# Tuning a minibinder against a mussel fibrinogen-like domain

The target was a fibrinogen C-terminal domain-containing protein from the mussel Mytilus galloprovincialis, possibly one domain of it. Its site combined a strand near the C-terminus with a neighbouring, largely hydrophobic surface.

Target sequence: MWNEIPAFYPHIGRRFHLRSRFIDNWGKVKLVKLELFKSNKRVMWLTFNGKNTNSMNWFDKNNLVDSSFNDLAPCSTFNFFSIDGHVIKNSLGRRFFINRSYHGCAQDYGWFVIADTYRYCSWEKRGPEPVFIYTRNQSSRNYNQDANTAETMVISVLMDI

Starting binder, 63 residues: VEVEEFEVNSFSDFLALFRDVIREYLRRADDDDRRRRRRALLIITLTPDSGRRIRVRVEFRPR

This is the structural model for those sequences.
């Protein structure tokens, strides 16, 4: 009889870290896709070229292939932070931050961010950390006025072996 | 298709898990079917809940 608890799966496997020098076959990765879902609907997506990247640096403006945003182009971005994110006052703040312009909390414009531990702006404080924030109408918008939160993030890695 | 589920208590803990998952499953993809397999898909799903916990579902689809 199936137990209803796979909810207590293994916690983060510290033993996996003991093999950090092992070859990770990221060289076979072709595409990486990041998707956000709300109410079981995809509300945002980004597709990246994974060639010549590693597991931590694929999210970069120079690897962007396409997205659900109508106006997201590498040259239009001011900030484009990877999964490592941005450290603010010794705390991790914004991860996957794609910003168009930056002029104080009321005038931050962009497309997507994961707001983590350090959340200075009120628009970053929309729930428990982390919060997945994307702008409305498939375009760059004011994060303070025209952004939504998503419930689920999916990262898909396609590899050719 | 292989599925594993995890629970972590911060995005930093997810980041460590992500690195480990990527290394392990990409290694398995290369080992299991290097002569026949041409593509494989690894899907990692993050669902934060109300207590800073993040449920992580990892699905590996050899093709």
């Amino acid at each position: 009889m199936w137990n209803e608890i796979p909810a207590f799966y293994p916690h983060i496997g510290r033993r996996f870290h003991l093999r950090s020098r092992f070859i990770d076959n990221w060289g076979k990765v072709k595409l990486v896709k990041l998707e956000l879902f709300k109410s079981n609907k995809r509300v945002m997506w980004l597709t990246f070229n994974g060639k010549n990247t590693n597991s931590m640096n694929w999210f970069d403006k120079n690897n962007l292939v396409d997205s659900s945003f109508n106006d997201l182009a590498p040259c239009s971005t001011f900030n484009f932070f990877s999964i490592d994110g941005h450290v603010i006052k010794n705390s991790l703040g914004r991860r996957f931050f794609i910003n168009r312009s930056y002029h104080g909390c009321a005038q931050d414009y962009g497309w997507f961010v994961i707001a983590d531990t350090y959340r200075y702006c009120s628009w970053e404080k929309r729930g428990p950390e982390p919060v997945f924030i994307y702008t409305r109408n498939q375009s760059s918008r004011n994060y303070n006025q025209d952004a939504n939160t998503a419930e689920t993030m999916v990262i898909s890695v396609l590899m050719d072996i | 298709v292989e599925v594993e589920e995890f629970e972590v208590n911060s995005f930093s803990d997810f980041l460590a898990l992500f690195r480990d998952v990527i290394r392990e499953y990409l290694r398995r993809a290369d080992d299991d079917d290097r002569r026949r397999r041409r593509r494989a898909l690894l899907i990692i799903t993050l669902t934060p809940d109300s207590g800073r916990r993040i449920r992580v579902r990892v699905e590996f689809r050899p093709r």

The binder laid its helix across that surface and paired its second strand with target residues Met153 to Ile161. Every structure and binding effect here, however plausible, was computed rather than measured. Each round was compared with the baseline, the best design so far, and only improvements were carried forward.

## Round 1

The variant with valine in place of Phe14, glutamine in place of Leu42 and aspartate in place of Thr47 lost much of its predicted affinity. It could not be placed reliably on the target. Binder Leu42 had paired its backbone with target Val157, and a polar side chain may have suited those greasy surroundings poorly.

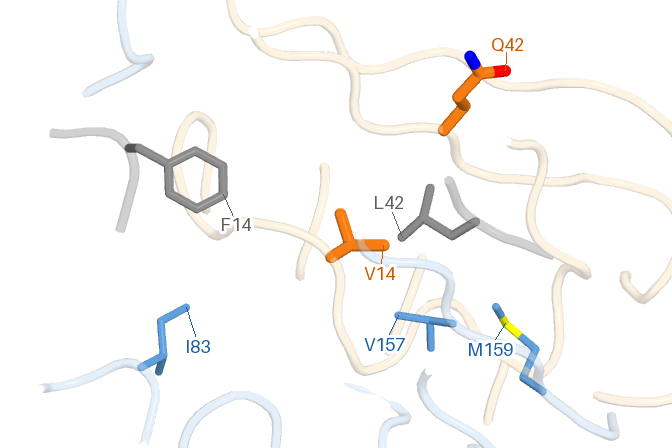
Binder Leu42 to glutamine and Phe14 to valine, overlaid on the earlier pose near target Ile83, Val157 and Met159, with old side chains gray, new ones orange and target residues blue. Only one of the repeated predictions is pictured each time, with dashes for its possible hydrogen bonds; the text goes by what most predictions agree on, which may be fewer bonds.

## Round 2

Leucine in place of Phe11, alanine in place of Arg23 and lysine in place of Glu24 raised predicted affinity, making a new baseline. Binder Leu11 kept target Arg95 and Ile114, but traded Ile83, Pro130 and Met153 for Phe96 and Asp116. Binder Phe14 also reached target Ile155, so the smaller side chain perhaps let the helix settle better. Positions 23 and 24 made little contact, though their contribution was not separated.

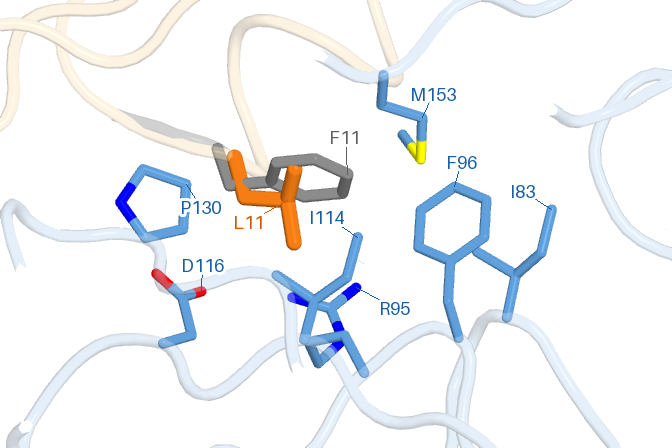
Binder Phe11 to leucine, with target Ile83, Arg95, Phe96, Ile114, Asp116, Pro130 and Met153.

## Round 3

With glycine in place of Ala16, tyrosine in place of Arg27 and histidine in place of Leu46, modelled binding became far looser. No dependable pose emerged. Of these binder residues, only Leu46 had held the target steadily, at Met153. A polar ring could have spoiled that fit, while glycine could have weakened the helix.

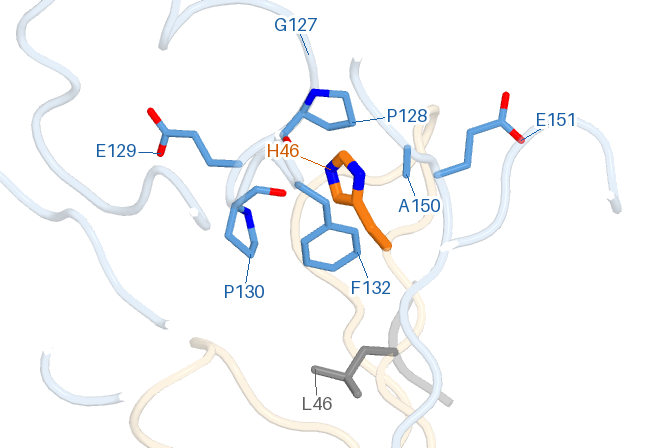
Binder Leu46 to histidine, overlaid on the earlier pose near target Pro130, Phe132 and Glu151.

## Round 4

Against the baseline, methionine in place of Arg19, tryptophan in place of Ile22 and threonine in place of Ile44 gave worse predicted binding. Binder Met19 met target Leu18 and removed a like-charge approach to the target's own Arg19. However, binder Trp22 lay against target Ser55 instead of Trp26 and Val157, suggesting it was too bulky for isoleucine's spot. Binder Thr44 kept its backbone hydrogen bond.

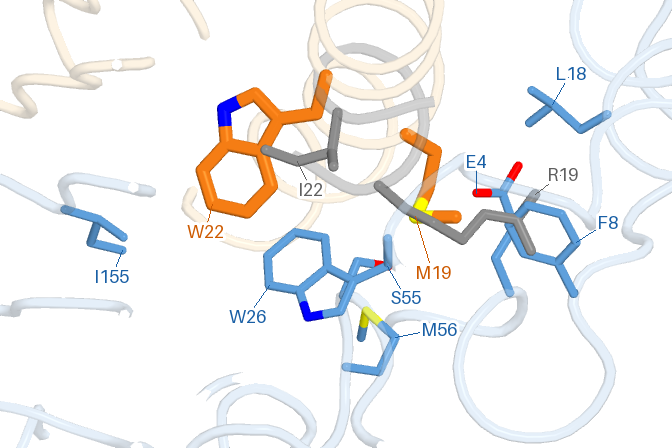
Binder Arg19 to methionine and Ile22 to tryptophan, with target Leu18, Trp26 and Ser55.

## Round 5

The variant with lysine in place of Leu17, isoleucine in place of Leu42 and leucine in place of Phe60 lost predicted affinity. Binder Ile42 still paired with target Val157, and position 17 stayed off the interface. Binder Leu60 lost the ring's contact with target Met159, perhaps lacking the reach.

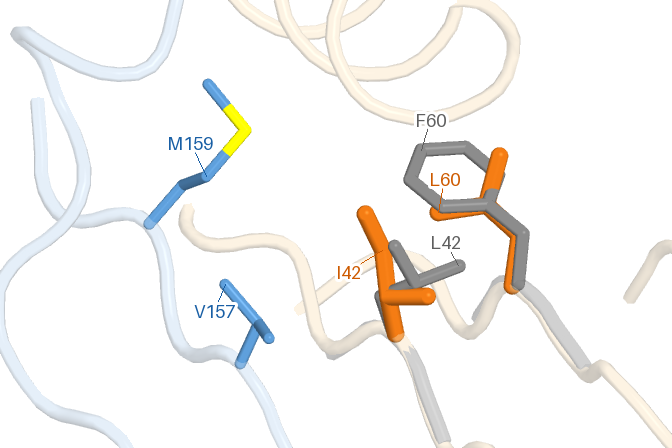
Binder Leu42 to isoleucine and Phe60 to leucine, with target Val157 and Met159.

## Round 6

Glutamine in place of Ile22, leucine in place of Arg37 and asparagine in place of Phe60 sharply lowered predicted affinity. Binder Gln22 hydrogen-bonded to target Ser55 but left Val157, while binder Asn60 lost target Met159. The pose shifted, and binder Phe14 and Phe18 both left target Ile155. The new polar bond apparently could not repay the lost hydrophobic contact.

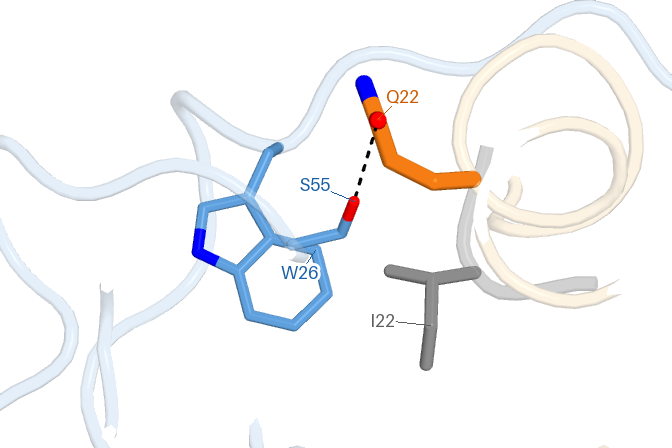
Binder Ile22 to glutamine near target Trp26 and Ser55, with the old binder overlaid on the new pose.

## Round 7

Given histidine in place of Leu42, valine in place of Ile44 and tyrosine in place of Thr47, the binder was expected to hold far more loosely. The pose moved, and binder positions 40, 42 and 44 lost their backbone bonds to target Met159, Val157 and Ile155. Strand pairing uses backbone atoms, but it probably depended on well-fitting hydrophobic side chains too.

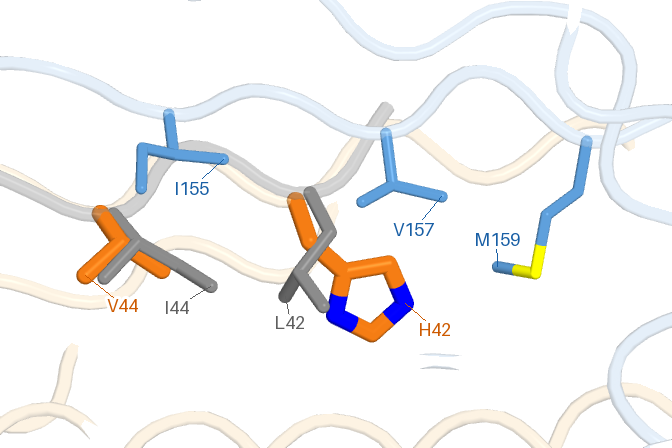
Binder Leu42 to histidine and Ile44 to valine, with target Ile155, Val157 and Met159.

## Round 8

Compared with the baseline, aspartate in place of Glu7, tyrosine in place of Arg37 and threonine in place of Ala40 worsened computed binding. Binder Thr40 kept its backbone bond, but leaned against target Met159 rather than Ile161. The pose shifted, and binder Phe18 lost target Trp26 and Ile155. A branched side chain may have crowded the strand pair.

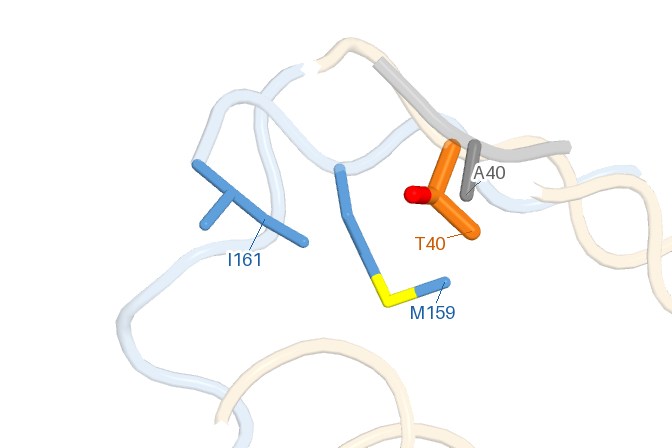
Binder Ala40 to threonine, with target Met159 and Ile161.

## Round 9

The variant with tyrosine in place of Phe14, alanine in place of Asp30 and glutamine in place of Arg52 suffered a large predicted loss of affinity. Binder Tyr14 moved from target Ile155 to Ile83, and binder Ala30 could not form aspartate's salt bridge with target Lys28. Neutral binder Gln52 still touched target Glu129, but without arginine's salt bridge or its hydrogen bond to target Thr117. Any of these losses could have mattered.

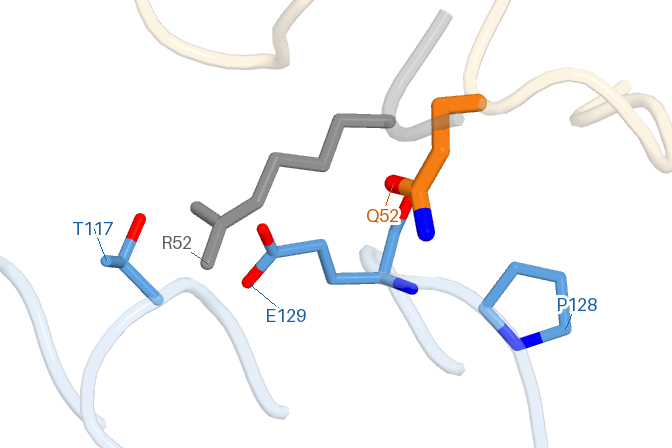
Binder Arg52 to glutamine, with target Thr117, Pro128 and Glu129.

## Round 10

Phenylalanine in place of Asn9, tyrosine in place of Phe14 and isoleucine in place of Phe18 cut predicted affinity steeply. Binder Phe18 had spanned target Trp26, Ser55, Trp58 and Ile155, whereas isoleucine only grazed Ile155. Binder Tyr14 again left target Ile155, now for Phe96 and Pro130. Binder Phe9 gained target Pro6, but this seemed poor compensation for the aromatic contacts given up.

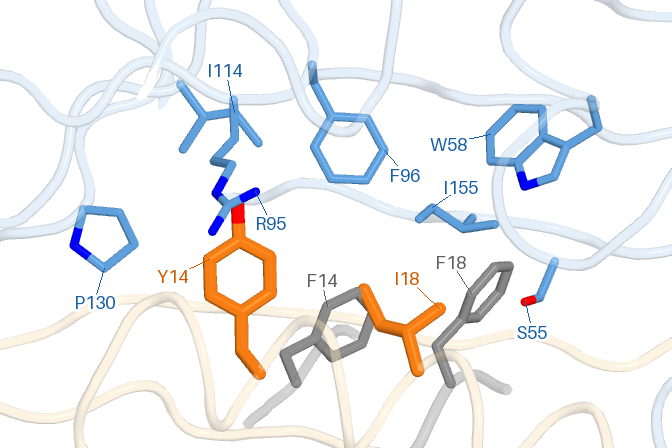
Binder Phe18 to isoleucine and Phe14 to tyrosine, with target Trp58, Phe96, Pro130 and Ile155.

## Round 11

With histidine in place of Ser12, phenylalanine in place of Arg27 and leucine in place of Ala40, modelled binding loosened. Binder Phe27 gained target Arg21 and Phe22, and binder Leu40 added contact with target Met159. Yet binder Phe18 lost target Trp26 and Ile155, as it had alongside Thr40. Extra bulk at position 40 may have unsettled the helix.

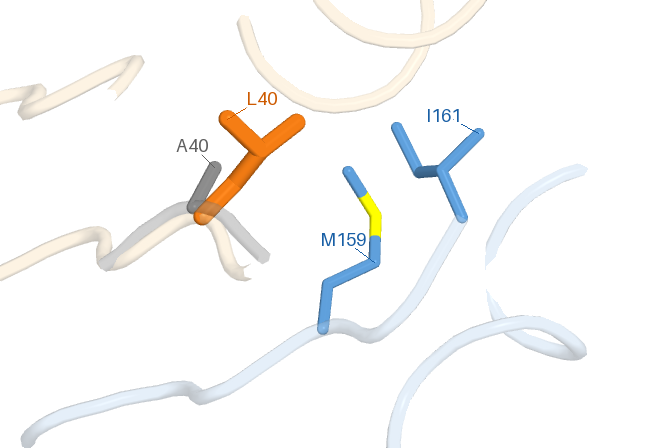
Binder Ala40 to leucine, with target Met159 and Ile161.

## Round 12

Relative to the baseline, glutamate in place of Asp13, phenylalanine in place of Leu42 and phenylalanine in place of Ile54 gave far worse predicted binding. Binder Phe42 rested against target Val157, and binder Phe54 against target Pro130. Meanwhile binder Leu46 lost its side-chain contact with target Met153, and binder Pro48 left target Pro130. The larger rings possibly displaced these neighbours.

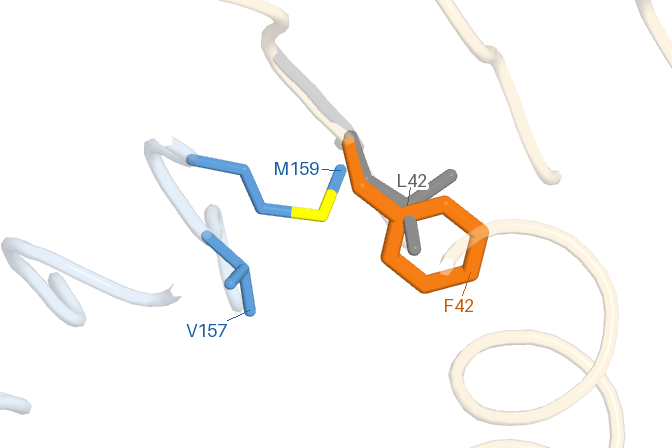
Binder Leu42 to phenylalanine, with target Val157 and Met159.

## Round 13

The variant with isoleucine in place of Leu15, isoleucine in place of Leu46 and serine in place of Asp49 roughly kept its predicted affinity, so the baseline stood. Binder Ile15 retained target Met56, Ile83 and Phe96, while binder Ile46 retained target Met153 and added Ile155. Preserving size and hydrophobicity seemed sufficient, and binder Asp49 had had little contact to lose.

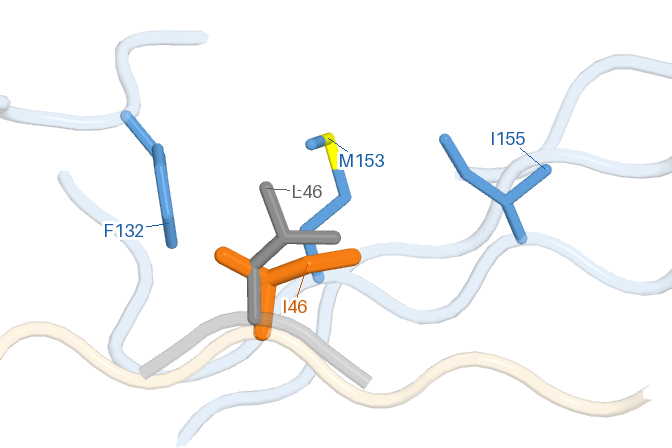
Binder Leu46 to isoleucine, with target Phe132, Met153 and Ile155.

## Round 14

Glutamate in place of Asp30, phenylalanine in place of Ile44 and glutamate in place of Ser50 raised predicted affinity, and became part of the baseline. Binder Phe44 kept its backbone bond to target Ile155, Glu50 made no lasting contact, and Glu30 lost the salt bridge to target Lys28. These contacts alone did not explain the gain. Elsewhere, binder Phe18 took over target Val157 from Ile22, while binder Leu42 and Phe60 gained target Met159 and Ile161, respectively. The new ring perhaps reorganized the hydrophobic layer.

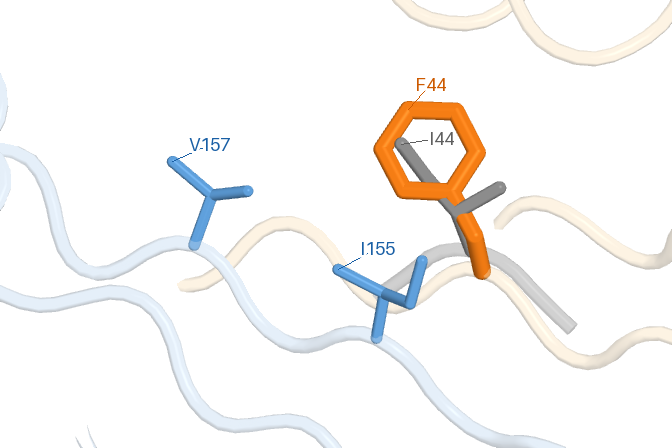
Binder Ile44 to phenylalanine, with target Ile155 and Val157.

## Round 15

Carrying leucine in place of Asp13, leucine in place of Arg39 and phenylalanine in place of Leu46, the binder was predicted to hold far more loosely. Binder Leu39 gave up arginine's salt bridge with target Asp160 and its contact with Leu158. Binder Phe46 touched target Met153 and Ile155, as isoleucine had, but binder Leu11 lost target Phe96 and binder Phe18 lost target Trp58. The ring may have been too large.

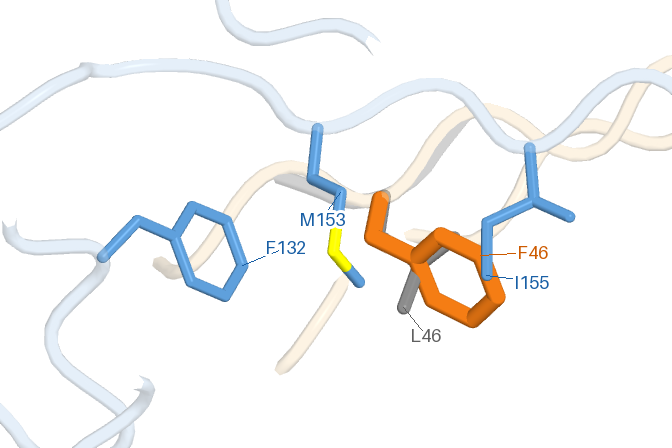
Binder Leu46 to phenylalanine, with target Phe132, Met153 and Ile155.

## Round 16

Against the baseline, glutamate in place of Ala16, valine in place of Ile22 and glycine in place of Arg39 gave equivalent predicted binding and were not kept. Binder Val22 still met target Trp26, and binder Tyr25 and Leu26 picked up contacts. Binder Gly39 shed both the salt bridge to target Asp160 and a like-charge approach to target Lys30, effects that may have cancelled. That bridge therefore seemed unlikely to explain the previous round's drop alone.

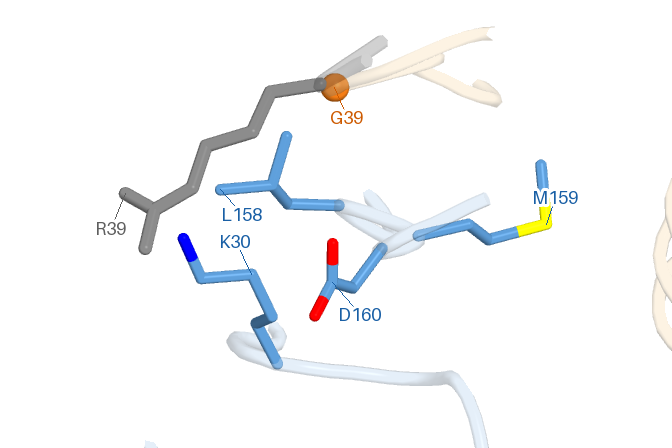
Binder Arg39 to glycine, with target Lys30, Leu158, Met159 and Asp160.

## What the target favored

The best design came from round 14, with better predicted binding than the start and a confidently modelled interface. It carried Leu11, Ala23, Lys24, Glu30, Phe44 and Glu50.

Final sequence: VEVEEFEVNSLSDFLALFRDVIAKYLRRAEDDDRRRRRRALLIFTLTPDEGRRIRVRVEFRPR

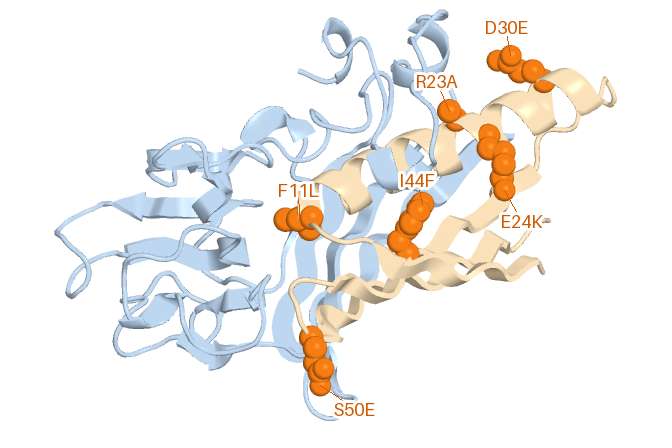
The final complex, with the target pale blue, the binder pale orange and side chains changed from the start as orange spheres.

Because replacements came in groups, each preference remained an inference. The predictions favored unbroken backbone pairing between binder positions 38 to 46 and target Met153 to Ile161. Along the binder's strand, they favored small alanine at 40, leucine at 42, phenylalanine at 44 and leucine or isoleucine at 46.

On the binder's helix, they favored leucine at 11 against target Phe96 and Ile114, leucine or isoleucine at 15, and phenylalanines at 14 and 18 over target Ile155. Position 22 suited isoleucine or valine beside target Trp26. Binder Phe60 against target Met159 and binder Arg52 against target Glu129 looked worth keeping, whereas the salt bridges from positions 30 and 39 appeared dispensable.

The predictions argued against polar side chains in the hydrophobic layer, smaller residues at binder positions 18 and 60, and added bulk at 22, 40, 42 or 46, even when it made new contacts.